Side-chain swaps in a nanobody against an ABM domain-containing protein

The starting design is a 113-residue nanobody, modelled against a helical stretch and a neighbouring loop of its target, an ABM domain-containing protein. All structures and binding changes here are computed predictions, not measurements.

The target sequence is: MYARITHVKMTDVKAAVERINENKHLMTEMTGWISSRIVQVSDDEAMGIGFFQTKEDYEASEEQFGKIMGVMKDFMAGPPDVKSGNVLFHHEA

The starting binder sequence is: QVQLQESGGGLVQPGGSLRLSCAASGTFFKYFGMGWYRQAPGKERELVASIGSDGSTRYAESVEGRFTISRDNVKNTLYLQMNSLKPEDTAMYYCRDFFGDSWGQGTQVTVSS

Numbering runs sequentially along each chain, not by an antibody scheme. In the binder's CDR1, F28 and Y31 lie on the target loop around P79, while F32 reaches target F65, M69 and P80. In CDR2, D54 hydrogen-bonds to target Y58, and S56 and R58 rest against target E59. In CDR3, R96 forms a salt bridge with target E63, while F98 and F99 lie along the target between E62 and M76. Each design makes swaps in the best binder so far, called the baseline, and is compared with it.

When S56V is introduced into the starting design, predicted binding is essentially unchanged. Valine replaces a small polar side chain in CDR2 with a branched nonpolar one, but it leans on target E59 just as serine does. The swap is not kept.

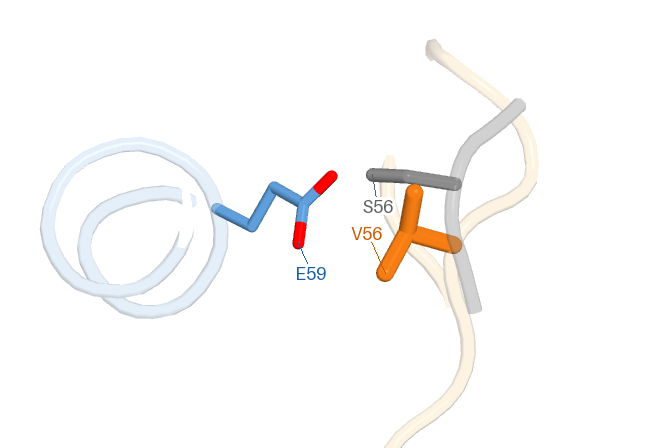
Binder swap S56V beside target E59, with the old side chain gray, the new one orange and the target blue. The close-ups each come from a single predicted structure, whose polar contacts are dashed; a bond that most other predictions lack is treated as absent in the text.

For D54S, the predicted effect on binding is about neutral. The binder's aspartate sits near target E62, another negative charge, and serine turns that encounter into a hydrogen bond. However, the bond to target Y58 goes, binder R58 leaves target E59, and binder F98 leaves target E62. Gains and losses may cancel, and the baseline stays.

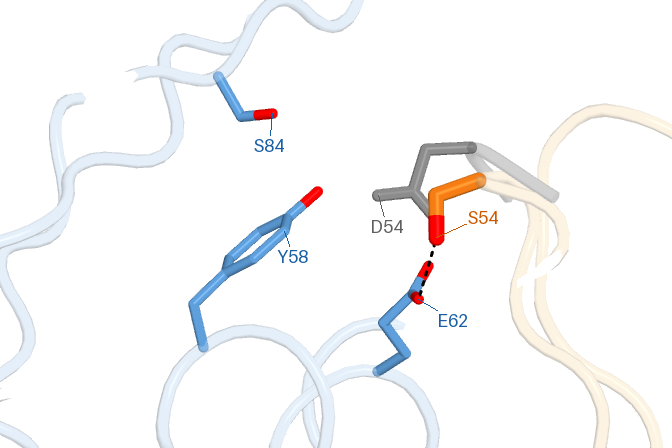
Binder swap D54S with target Y58, E62 and S84.

If F32L, G33V and D101E go ahead together, the baseline is predicted to be by far the better binder. Beforehand, binder F32 sits on a hydrophobic patch, G33 grazes target E62 and D101 grazes target K67. Afterwards, the binder cannot be placed reliably. Losing the ring or crowding position 33 could be responsible, but no swap is isolated, and all are dropped.

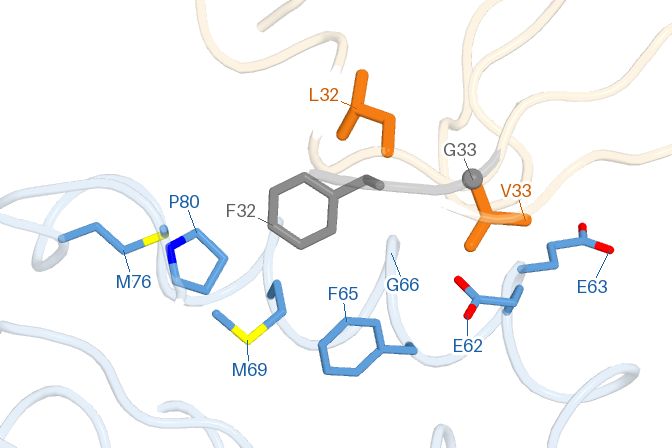
Binder swaps F32L and G33V, laid onto the earlier pose, with target residues including E62, F65, M69 and P80.

Introducing F32M and R58K keeps predicted affinity about level. Methionine holds target F65 and M69 but gives up P80, while lysine covers target E59 and A60 as arginine does. Elsewhere, binder D54 gains a hydrogen bond to target S84, binder S56 leaves target E59, and binder F98 loses its backbone bond to target K67. Preserving hydrophobicity and positive charge may explain the tolerance. Neither swap is kept.

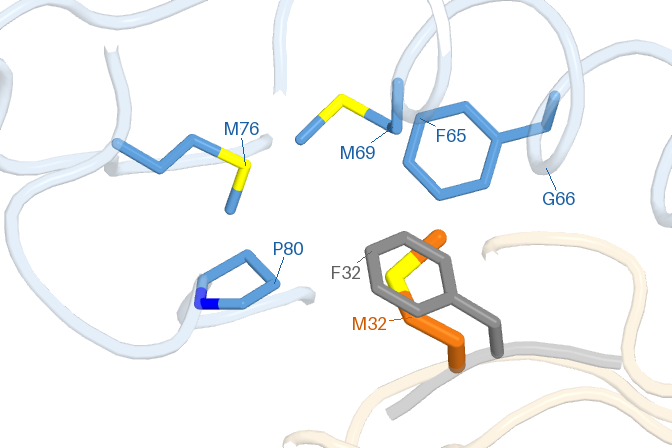
Binder swap F32M with target F65, G66, M69, M76 and P80.

Y31F likely leaves complex formation unaffected, according to the prediction. Both rings rest on target P79 and P80, and proline is a good partner for an aromatic face. The hydroxyl appears to add little in this particular design, and the starting sequence remains the baseline.

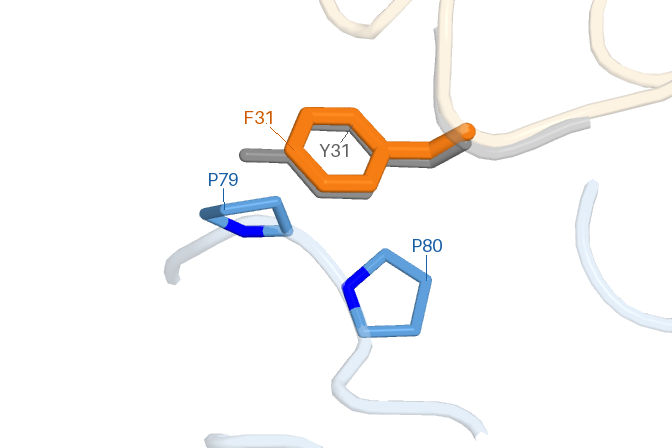
Binder swap Y31F with target P79 and P80.

When K30E, G33A and S56V are introduced together, predicted binding improves. Binder position 30 has no lasting contact with either side chain, and position 56 stays on target E59. Alanine's methyl settles against target E62, which glycine only brushes. Around target E63, binder S50 gains packing and a hydrogen bond, and binder R58 takes over the salt bridge from R96. Contacts from binder R58 to target E59 and binder F98 to target E62 disappear. Since S56V alone changes little, a snugger fit at A33 is a plausible cause, although its share cannot be separated from the others. All three swaps enter the baseline.

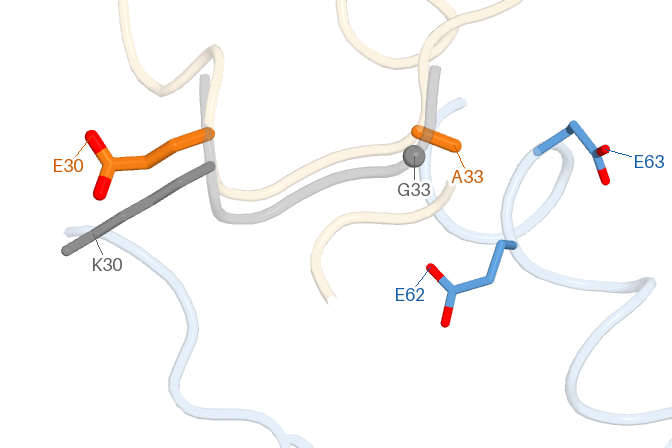
Binder swaps G33A and K30E with target E62 and E63.

For R58N, the prediction is strongly unfavorable. Binder R58 now lies against target A60 and pairs with the negative charge of target E63. Asparagine is shorter and neutral, so it cannot supply that salt bridge, which may be why no dependable binding arrangement emerges. Arginine stays.

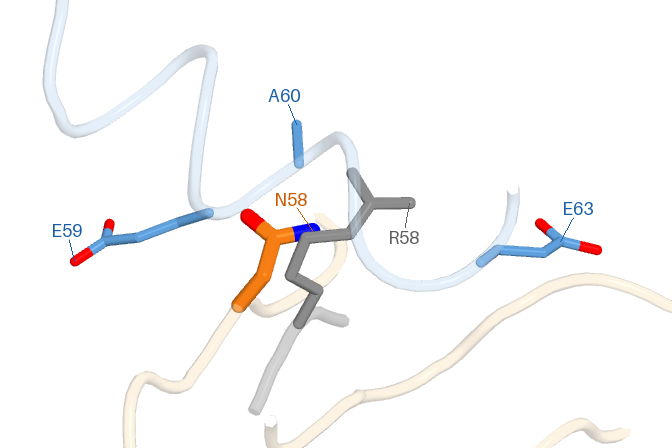
Binder swap R58N with target E59, A60 and E63.

If Y31F goes ahead on this newer baseline, the baseline is expected to remain much the better binder. Tyrosine still rests on target P79 and P80, but the phenylalanine design has no trustworthy placement. The contacts do not explain why a previously neutral swap now costs so much. Tyrosine stays, and the lesson is that a result may not transfer between backgrounds.

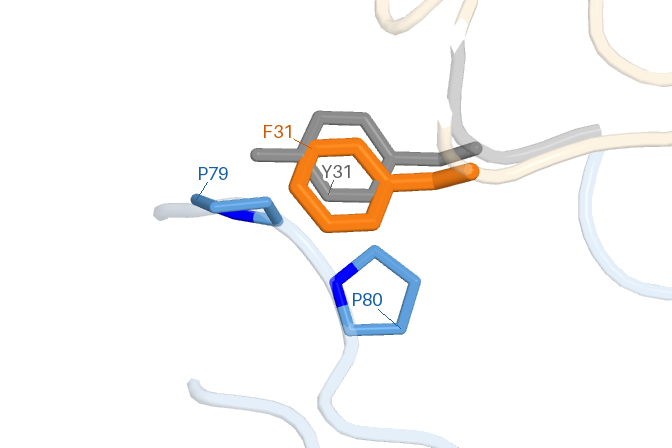
Binder swap Y31F in the newer baseline, with target P79 and P80.

Introducing G52L sharply lowers predicted affinity. This CDR2 glycine makes only glancing contact with target E62, and with leucine the binder's position becomes uncertain. A light contact need not mean spare room: the loop may need glycine's small size or backbone freedom. The swap is discarded.

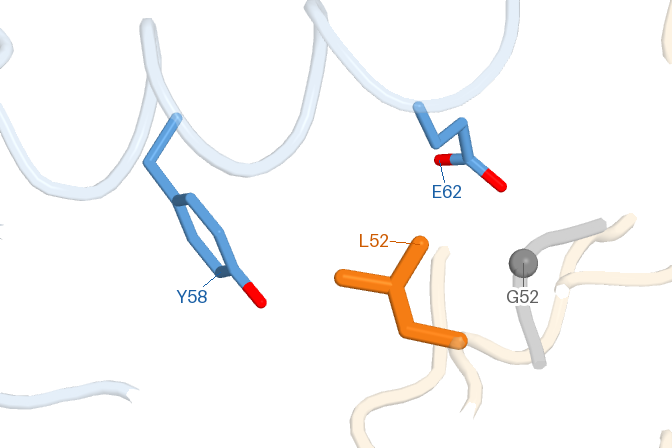
Binder swap G52L with target Y58 and E62.

Together, A33G, S53A and F98I are predicted to strongly disfavor complex formation. They remove the methyl resting on target E62, a hydroxyl near that same glutamate, and the ring lying across target E63 and K67. No convincing complex results. Each swap trims the surface facing the helix, but the loss cannot be pinned on any one, and none is kept.

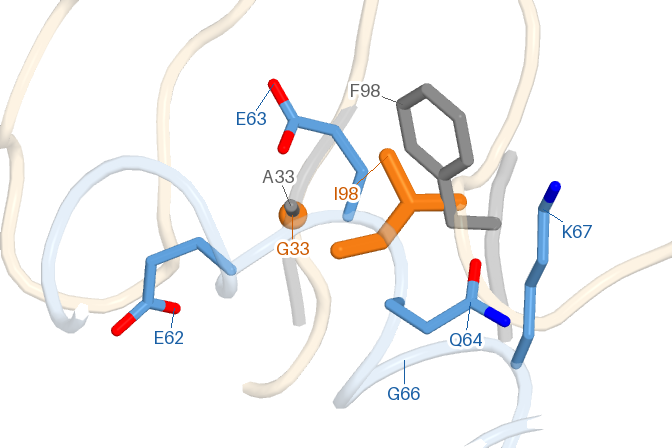
Binder swaps F98I and A33G, laid onto the earlier pose, with target E62, E63, Q64, G66 and K67.

When F98Y is introduced into the baseline, modelled binding improves. Tyrosine keeps the packing on target E63 and K67 and adds target G66, although the backbone hydrogen bond to K67 is lost. Glycine leaves an open patch on a helix, which the slightly longer aromatic side chain may cover more fully. This swap stands alone, so it earns the credit and is carried forward.

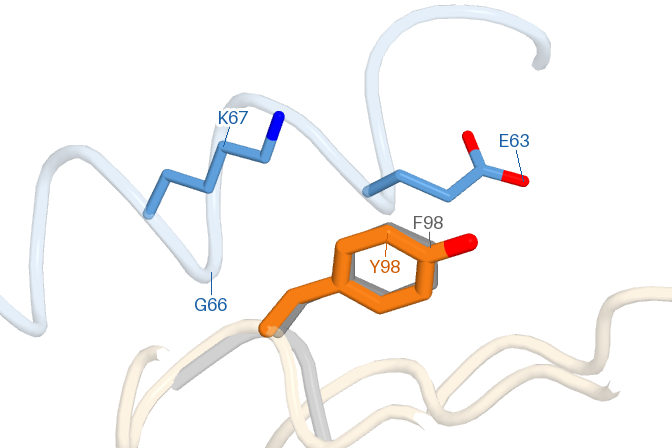
Binder swap F98Y with target E63, G66 and K67.

For Y98R, the computed effect is highly unfavorable. Arginine might seem a good partner for target E63, but the design finds no reliable seat on the target. The ring spanning target E63, G66 and K67 is gone, and a positive charge could be repelled by K67. The site seems to prefer an aromatic surface, and Y98 stays.

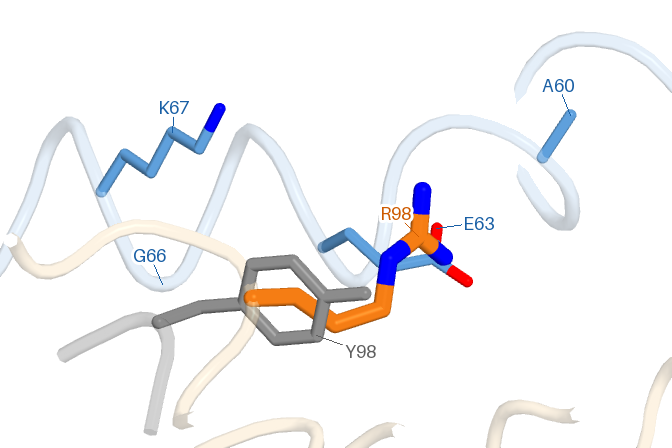
Binder swap Y98R, laid onto the earlier pose, with target A60, E63, G66 and K67.

If D54S and T57A go ahead, the baseline is predicted to be outperformed. Serine again replaces a like-charge approach to target E62 with a hydrogen bond. This time binder S53 also gains a hydrogen bond to that glutamate, and binder V56 picks up packing on target E59. Binder position 57 makes no consistent contact before or after. Because D54S alone is neutral in the starting design, the gain may depend on the intervening swaps or an indirect effect of T57A. Both swaps are kept.

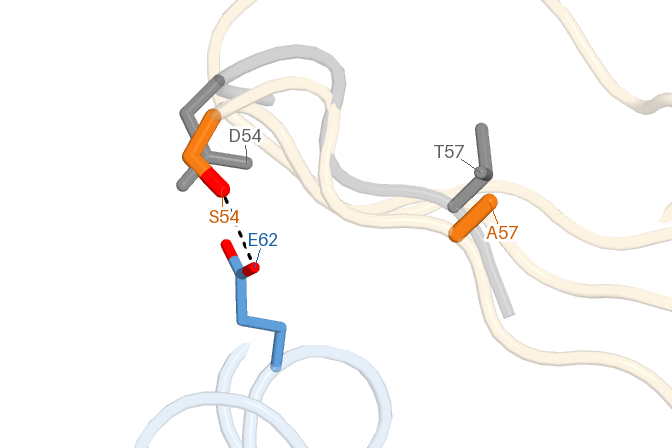
Binder swaps D54S and T57A with target E62.

Introducing G100Y raises predicted affinity. The CDR3 glycine offers target K73 a backbone hydrogen bond, whereas tyrosine lies against that residue. Lysine has a long hydrocarbon stem and a positive tip, both of which suit an aromatic ring, so the new packing probably outweighs the lost bond. Y100 joins the baseline.

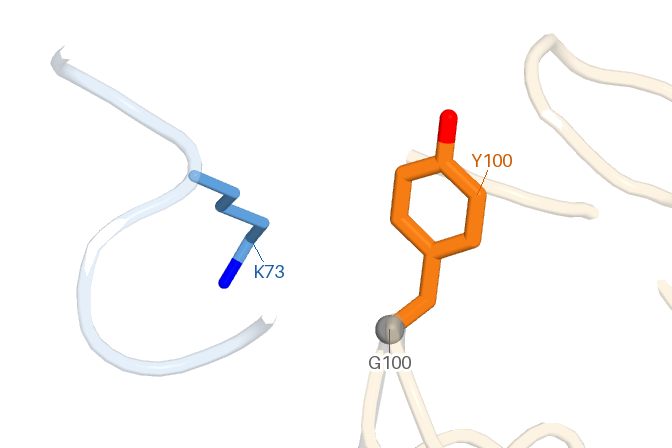
Binder swap G100Y with target K73.

G52H likely disfavors complex formation, as modelled. Histidine gains contact with target E59 and E62, but E62 loses its packing with binder A33 and its hydrogen bonds with binder S53. As with leucine, bulk here seems to disrupt the close fit around the glutamate. Glycine stays.

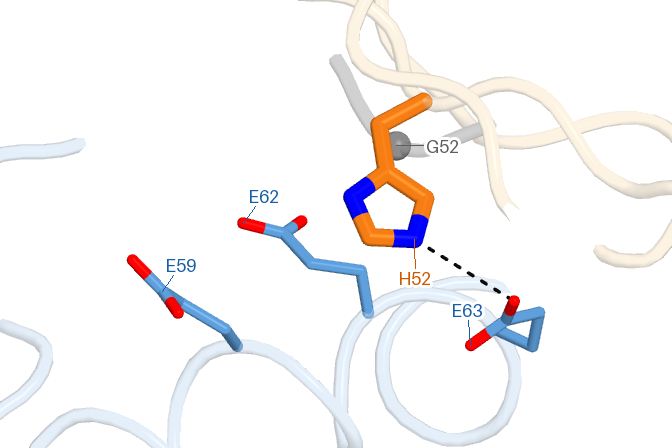
Binder swap G52H with target E59, E62 and E63.

When Y31G and R96E are introduced, predicted binding is greatly weakened. Glycine gives up the ring's hold on target P79 and P80, and binder F29 replaces F28 against target G78 and P79, suggesting a shifted CDR1. R96E removes a positive charge near target K67 but forms no stable contact of its own. The lost ring is a plausible cause, though the swaps are not separated. Both are dropped.

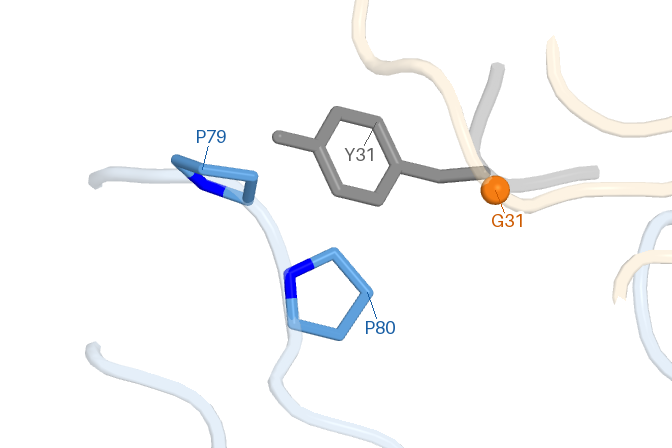
Binder swap Y31G with target P79 and P80.

For Y100I, the prediction is unfavorable. Isoleucine only skims target K73, and the return of binder Y98's backbone hydrogen bond to target K67 does not compensate. This suggests that position 100 benefits from a ring's reach and flat face more than from hydrophobicity alone. Tyrosine stays.

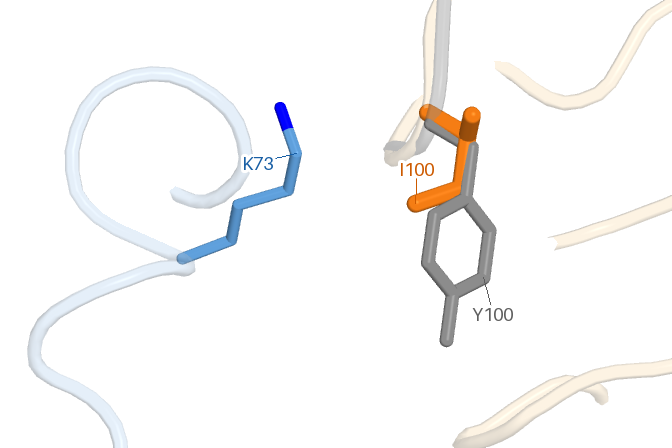
Binder swap Y100I with target K73.

The best design overall carries K30E, G33A, D54S, S56V, T57A, F98Y and G100Y. It is predicted to bind far better than the starting design, and its interface is modelled with confidence.

Its sequence is: QVQLQESGGGLVQPGGSLRLSCAASGTFFEYFAMGWYRQAPGKERELVASIGSSGVARYAESVEGRFTISRDNVKNTLYLQMNSLKPEDTAMYYCRDYFYDSWGQGTQVTVSS

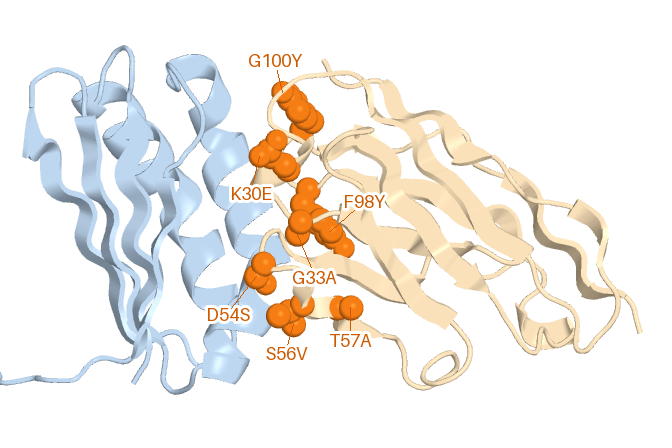
The whole final complex, with the target pale blue, the binder pale orange and side chains that differ from the start as orange spheres.

Against this target, the predictions favor aromatic side chains along the helix and loop. Binder F28 and Y31 cover the target loop from G78 to P80, while binder F32 and F99 share the hydrophobic surface around target M69. F28 and F99 are never swapped, so their value is inferred from contacts alone. Tyrosine is the best of the residues tried at binder position 98, over target G66, and at position 100, against target K73.

Around the target's acidic E62 and E63, the predictions favor small side chains, hydrogen-bond donors and a long positive partner. In the binder, that means alanine at 33, glycine at 52, serines at 50, 53 and 54, and arginine at 58. They argue against bulk at 52, a short neutral residue at 58, and giving up the tyrosines at 31, 98 or 100, even for a replacement that looks conservative.